The site on this Enterococcus DUF4809 family protein posed a mixed chemical problem. A nanobody had to cover a largely nonpolar helical patch while also accommodating the acidic side chains on the strands and loops beside it, where burying a charge without a partner can be costly. All structures here were computed, and whether a swap raised or lowered binding was likewise a prediction, unchecked by experiment.

Target sequence: MEKATITTREFLVEGGCNACGLINCCTYTLHFTDSPDQTVENMDEAALVTAIALKGGWRQGTEPVGIGEDAIYFQKDGEKIYFEEDNFKTTFKKGSTTITCPKYKVHDRQDLPAIFAKTNEVLTSLFQLPAYDFVMVD

Starting nanobody: DVQLVESGGGVVQPGGSLRLSCVASGYTYNFKVMGWYRQAPGKEREKVAHILFFGITDYADSAKGRFTISRDESKNTVYLQMNSLRPEDTAAYYCRAGLGLRSDAYWGQGTLVTVSS

A model of the two together, with the target as the first chain:
């Protein structure tokens, strides 16, 4: 099992209008033993799988599926894994195999064990990458 | 709630440059994917560029080498730098943002780019 430690950075940004004021934002940095750090803006399966798949040599691409619509995929050595996210779920698909991740509250520490477990299921089952021991550093 | 507002369009001569901006306001979601599409009169809306996770970019063949998409982490803003403009780049340019590149996306109202000699 590989190890990744996660640090959190909170900051304020403008809300996009003069009257909106400042909005709280959060980013997370993944620290790997043998690779450069990677920063994600969401602690969810989509971000974690994407960060680790890229580290594992997978590349992201897109292909059209309709007017104004594209499918996002990961590709390595002739294999493709499709990724789709909406307001209700995140889905990873390789051939006929689908893994669906429900939506959680991203900042809720109670959901982290489920997010890490689903991330590892996707990594090991679809990407053939090692599972990770994710450790939050407060 | 969420609005995407494009700006930076205008009239330029062939070979000229423009920089489009798209600012999200009323934002309550973290947009993971942003991009630019365009639609010329009588044609279907087509991809110009996407910016994906970790700043990974994806360009239409017609844009490669001439256009650059970028995103400001401190702002809910995406840019399209357009260089070496040609008359066939004349179109309404639309900003798109969302969790992915399928349904549930937000669209801007468009900014007009005219490239004429």
């Amino acid at each position: 099992m590989e190890k990744a430690t996660i640090t959190t950075r909170e900051f304020l940004v403008e809300g996009g209008c003069n009257a909106c004021g400042l909005i709280n934002c959060c980013t997370y940095t993944l620290h790997f033993t043998d690779s450069p750090d990677q920063t994600v803006e969401n602690m969810d399966e989509a971000a974690l799988v994407t960060a680790i798949a890229l580290k594992g040599g997978w590349r992201q691409g897109t292909e059209p599926v309709g007017i104004g619509e594209d499918a996002i995929y990961f590709q390595k050595d002739g294999e493709k894994i499709y990724f789709e996210e909406d307001n209700f779920k995140t889905t990873f698909k390789k051939g006929s195999t689908t893994i669906t991740c429900p939506k959680y509250k991203v900042h809720d520490r109670q959901d982290l064990p489920a997010i890490f477990a689903k991330t590892n299921e996707v990594l090991t089952s679809l990407f053939q990458l090692p599972a990770y021991d994710f450790v939050m550093v407060d | 709630d969420v609005q995407l507002v494009e700006s930076g369009g205008g009239v330029v001569q062939p070979g000229g440059s423009l920089r489009l901006s798209c600012v999200a306001s009323g934002y309550t979601y973290n947009f993971k994917v942003m991009g630019w599409y365009r639609q010329a009169p009588g044609k279907e809306r087509e991809k110009v560029a996407h910016i994906l996770f970790f700043g990974i970019t994806d360009y239409a063949d017609s844009a490669k080498g001439r256009f650059t998409i970028s995103r400001d982490e401190s702002k809910n803003t995406v840019y399209l730098q357009m260089n070496s403009l040609r008359p066939e780049d004349t179109a309404a340019y639309y900003c798109r943002a969302g969790l992915g590149l399928r349904s549930d996306a937000y669209w801007g109202q468009g900014t007009l780019v005219t490239v004429s000699s």

Residues were numbered sequentially along each chain, not by an antibody scheme. Each trial altered the binder and was compared with the template, the leading design at that point.

Trial 1, D58N, made predicted binding much weaker. Binder D58, in CDR2, had hydrogen-bonded to target T62 while lying near the like charge of target D70. An amide might have relieved that repulsion, but the variant could not be placed reliably on the target, suggesting that the carboxylate itself mattered.

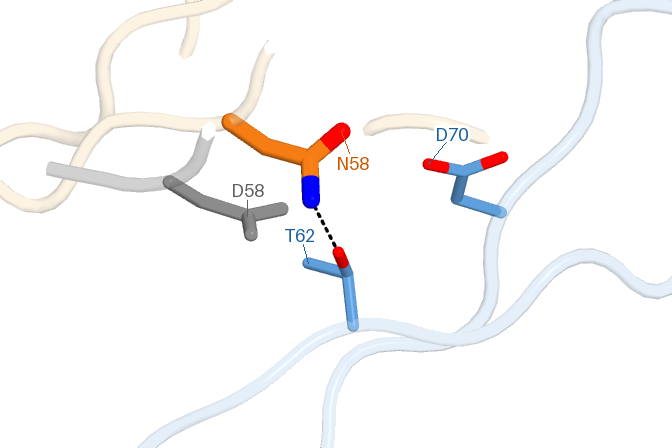
D58N beside target T62 and D70, with the old side chain gray, the new one orange and target residues blue. These views use one predicted model apiece and draw its polar contacts as dashes; the description keeps to bonds found in a majority of the models.

In trial 2, Y29F left computed binding essentially unchanged. Neither ring at this CDR1 position made a lasting contact with the target, so the hydroxyl appeared dispensable. The template kept Y29.

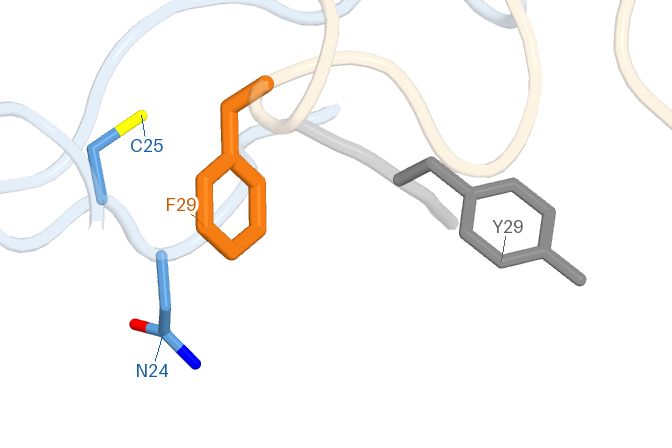
Y29F near target N24 and C25, with the old binder overlaid on the new pose.

Trial 3, G100T+R102S in CDR3, was disfavored by the calculation. T100 rested against target E84 and E85, more than glycine had managed, and binder Y37 gained a hydrogen bond to the backbone of target G68. However, R102 had lain along target V65, D70 and E84, whereas serine only grazed that acidic surface. Losing the long cation plausibly outweighed the gains, although the swaps were not separated.

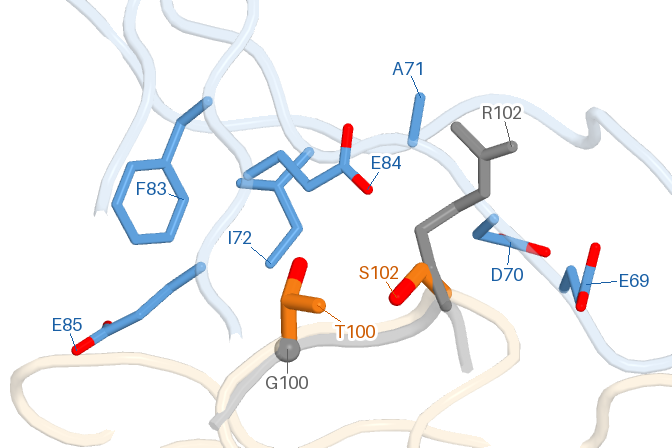
G100T+R102S among target E69, D70, I72, E84 and E85.

With R102Y in trial 4, computed binding fell sharply, and no dependable complex emerged. Tyrosine offered bulk, but its rigid, neutral ring was probably a poor substitute for a flexible positive side chain between target D70 and E84.

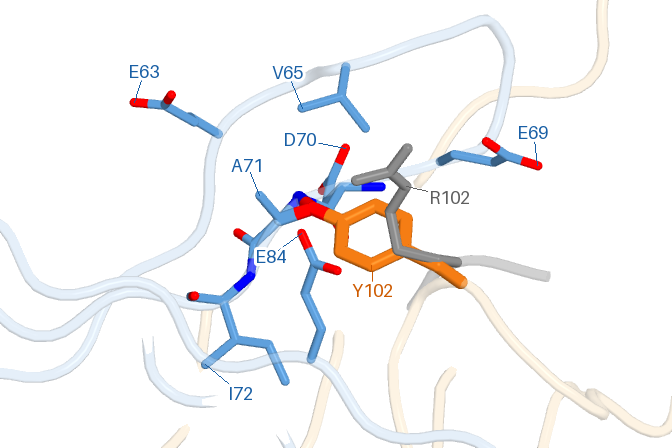
R102Y near target V65, E69, D70 and E84.

Trial 5, D58S, was predicted to bind far worse. The pose became uncertain, as it had with asparagine. Serine can form hydrogen bonds, but it may have lacked the reach or charge with which aspartate engaged target T62.

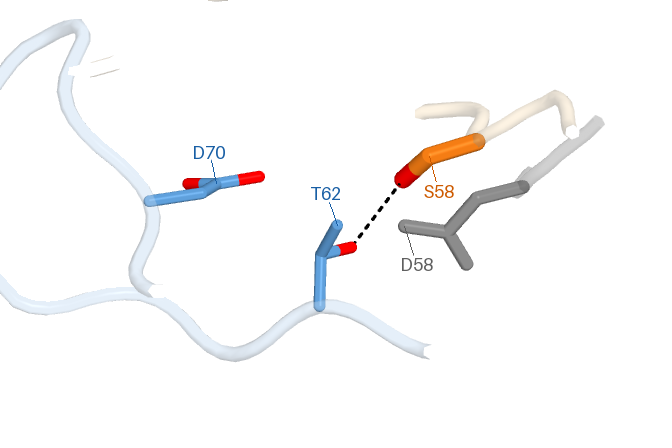
D58S beside target T62 and D70.

In trial 6, I56E was strongly disfavored by the calculation. Binder I56, in CDR2, had leaned against target L54 and Q60. The glutamate variant had no trustworthy pose, perhaps because it put a water-seeking charge where a hydrocarbon had covered the target's leucine.

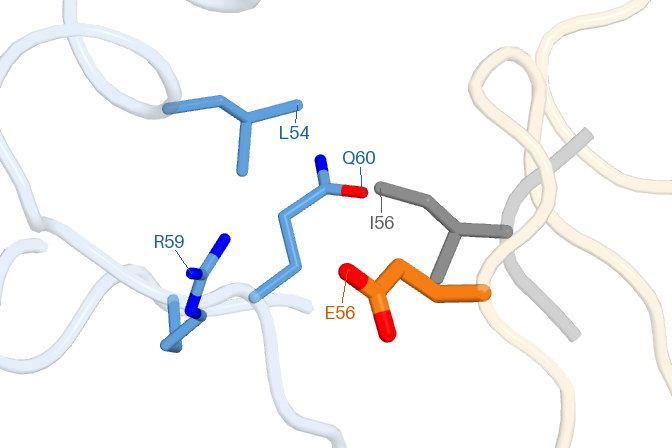
I56E near target L54, R59 and Q60.

Trial 7, D58Y, was predicted to weaken binding greatly and also left the placement unresolved. An amide, a small alcohol and an aromatic ring had now all fared badly opposite target T62. Their shared lack of a carboxylate seemed a likelier explanation than size.

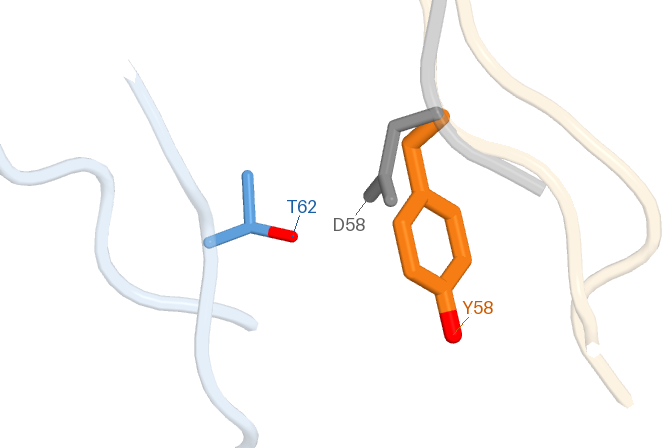
D58Y beside target T62.

For L52A+F53T in trial 8, predicted binding was far weaker. In CDR2, L52 had covered target Q60 and T62, while F53 had sat against target A46, A47, T50 and F83. Shrinking both removed considerable nonpolar surface and left no credible pose, but neither swap could be blamed individually.

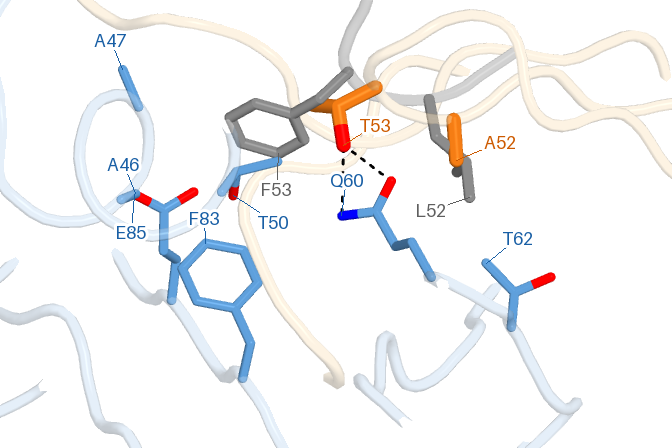
L52A+F53T near target A46, A47, T50, Q60, T62 and F83.

Trial 9, F53L, was predicted to bind better and became the template. Leucine only brushed target A47 and T50, giving up much of the ring's contact. Elsewhere, binder Y29 met target C25, and binder K32 left target N42. These contacts did not readily explain the gain, though a smaller hydrophobe may have fitted more easily against the helix.

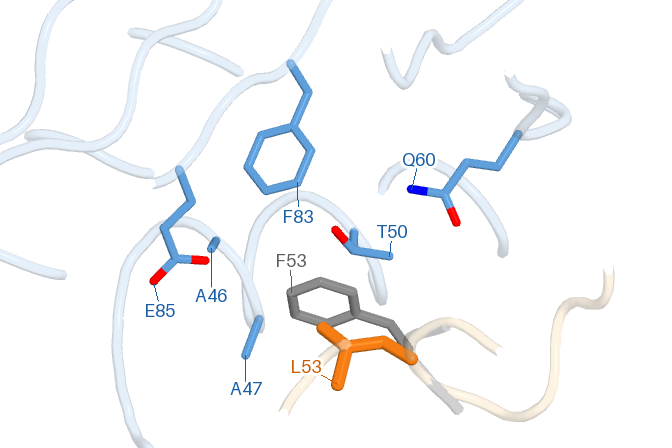
F53L near target A46, A47, T50 and F83.

In trial 10, R102N sent computed binding steeply down. In this template, arginine had formed a salt bridge with target E69 besides lying against V65, D70 and E84. Asparagine skimmed the area without a bridge, and new contacts elsewhere, including binder L53 against target T50, did not compensate. This again pointed to a need for length and positive charge.

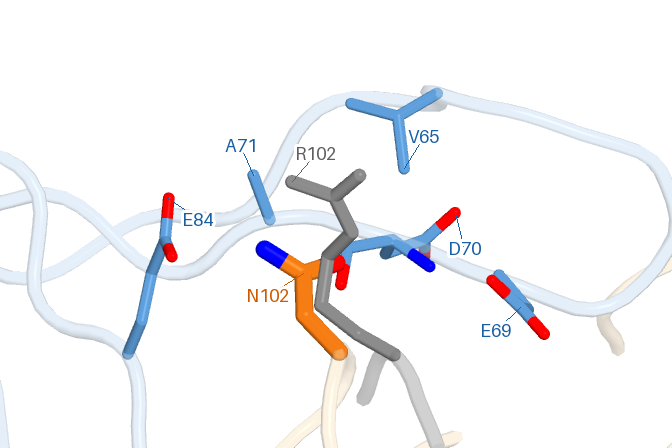
R102N near target V65, E69, D70 and E84.

Trial 11, K32R in CDR1, made little difference to predicted binding. Arginine preserved the lysine's salt bridges to target D44 and E85, along with its proximity to the positive target K103. It added a hydrogen bond to the backbone of target N42, while binder I56 lost contact with target Q60. The template retained lysine.

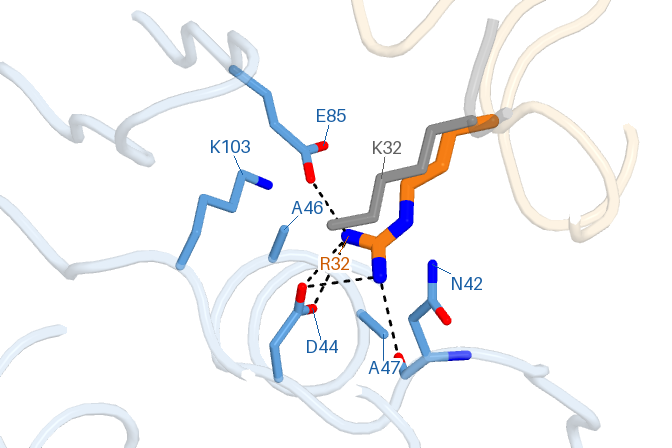
K32R near target N42, D44, E85 and K103.

In trial 12, D104N was favored by the calculation and was carried forward. Binder D104, in CDR3, had hydrogen-bonded to the backbone of target N87 but sat close to the negative target D86. Asparagine settled against both and still hydrogen-bonded to N87, so relief of repulsion was a likely benefit.

Farther away, binder Y37 gained a hydrogen bond to target D70, binder H50 to target T62, and binder K47 to the T62 backbone. The K47 salt bridge to D70 disappeared, as did the close approach of binder D58 to that acid and the contact of binder Y29 with target C25.

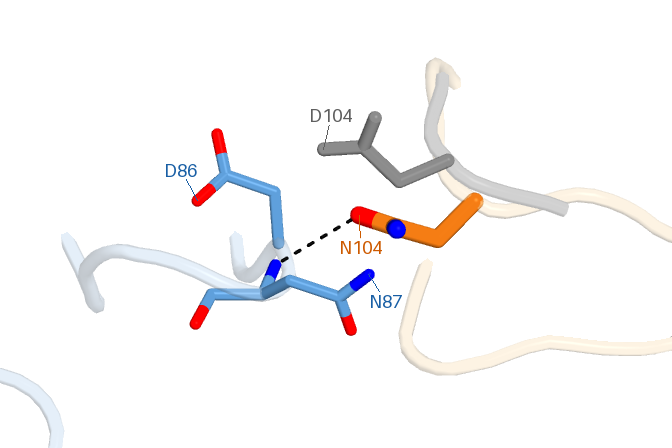
D104N beside target D86 and N87.

Trial 13 applied K32R to the new template, and predicted binding was much weaker. The salt bridges to target D44 and E85 survived, but no bond to N42 formed. The recently gained hydrogen bonds from binder Y37, K47 and H50 vanished, and binder K47 and D58 returned toward target D70. Arginine may have disturbed an arrangement that the earlier template lacked, which would explain why the same swap had been harmless there.

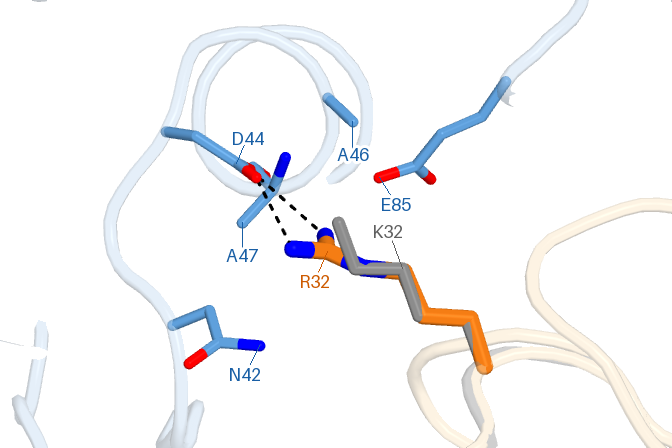
K32R near target N42, D44 and E85.

Trial 14, L99H in CDR3, was predicted to bind worse. Leucine had spanned target E85 and D86, whereas histidine reached only E85, and a new contact between binder L53 and target A47 did not make up for it. Even acidic residues have nonpolar stems, which leucine apparently covered better.

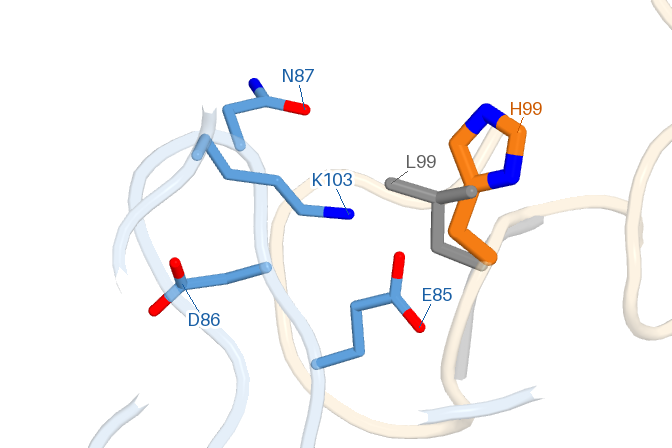
L99H near target E85, D86, N87 and K103.

With Y29N in trial 15, computed binding went down. Tyrosine by then rested on target N42, while asparagine met E41 instead. Binder Y37 and K47 lost their hydrogen bonds to target D70 and the T62 backbone, and binder E44 left target I67. Since phenylalanine had been tolerated earlier, the ring may have helped maintain the binder's orientation.

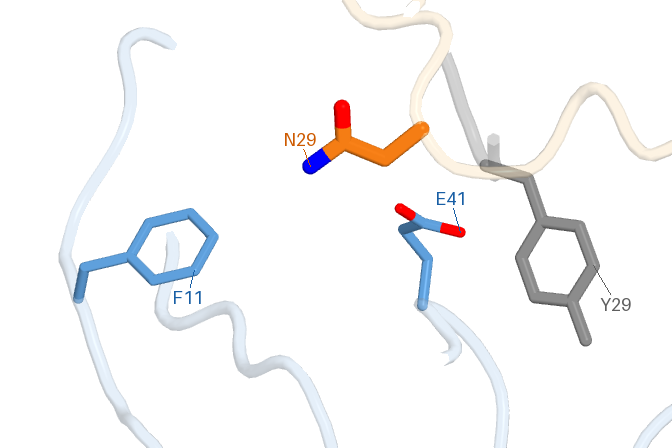
Y29N near target F11 and E41, with the old binder overlaid on the new pose.

Trial 16, F54L+G100N, was predicted to strengthen binding and became the template. The binder's new leucine kept the ring's contacts with target Q38, V40, T50, A51 and L54. Where glycine had offered little, N100 lay against target E84 and hydrogen-bonded to the E85 backbone. Binder L52 and L53 gained contact with target G61 and A46, respectively, while binder L101, R102 and N104 each gave up some packing. The new hydrogen bond was a plausible contributor, but neither swap was tried alone.

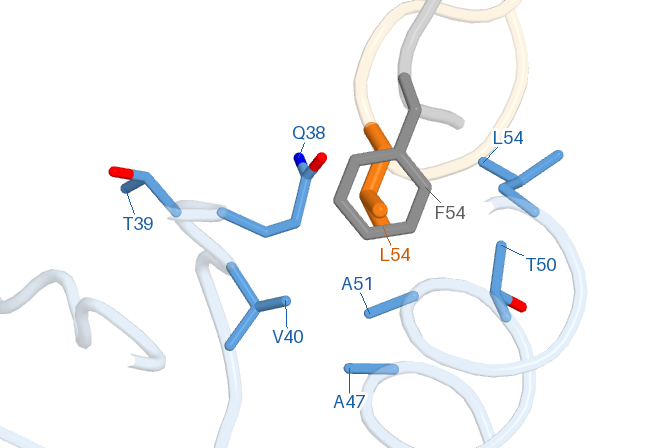
F54L among target Q38, V40, T50, A51 and L54.

In trial 17, Y27V+L52H was predicted to weaken binding severely, and the complex could not be modelled with confidence. Binder Y27, in CDR1, had only glanced off target G16, whereas binder L52 had nestled against target Q60, G61, T62 and I72. A polar ring at that well-covered position was the more obvious suspect, though Y27 could have supported its own loop.

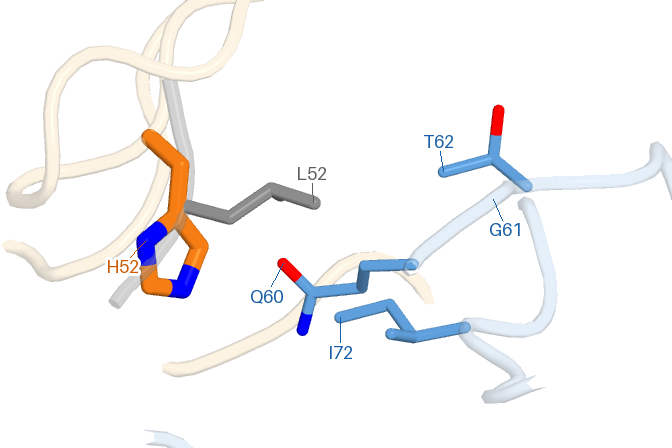
L52H near target Q60, G61, T62 and I72.

The best design overall was therefore the template from trial 16, carrying F53L+F54L+G100N+D104N. It was predicted to bind far better than the starting nanobody, with a confidently modelled interface.

Final nanobody: DVQLVESGGGVVQPGGSLRLSCVASGYTYNFKVMGWYRQAPGKEREKVAHILLLGITDYADSAKGRFTISRDESKNTVYLQMNSLRPEDTAAYYCRAGLNLRSNAYWGQGTLVTVSS

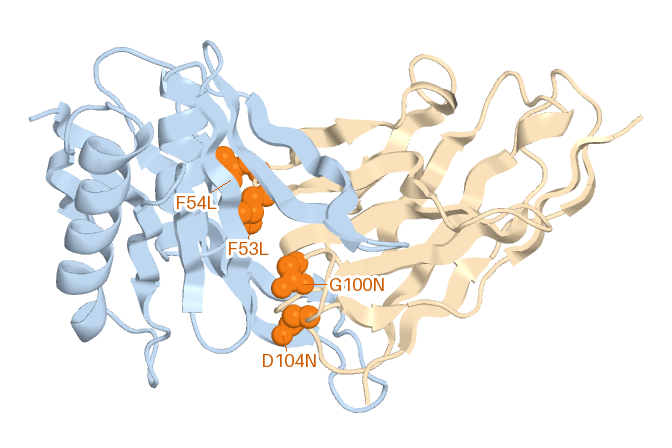
The whole final complex, with the target pale blue, the binder pale orange and side chains that differ from the start as orange spheres.

The predictions favored aliphatic side chains in CDR2: binder L53, L54 and I56 against the helical patch from target A46 to L54, and binder L52 over target Q60 to T62. Aromatic rings were not required at binder positions 53 and 54. Target T62 was best served by aspartate at binder position 58, alongside hydrogen bonds from binder K47 and H50. Binder Y37 and the backbone of L101 hydrogen-bonded to target D70.

On the acidic surface, the calculation preferred binder K32 between target D44 and E85, and binder R102 along target V65, D70 and E84. Near target E85 to N87 it favored neutral residues: leucine at binder position 99, asparagine at 104 and, less certainly, asparagine at 100.

The changes to avoid, by these predictions, were replacing binder D58 or R102, putting an acid at binder position 56 or 104, and introducing histidine at 99 or asparagine at 29. Both paired swaps that removed binder L52 were disfavored, and even the conservative K32R proved risky once the template had changed.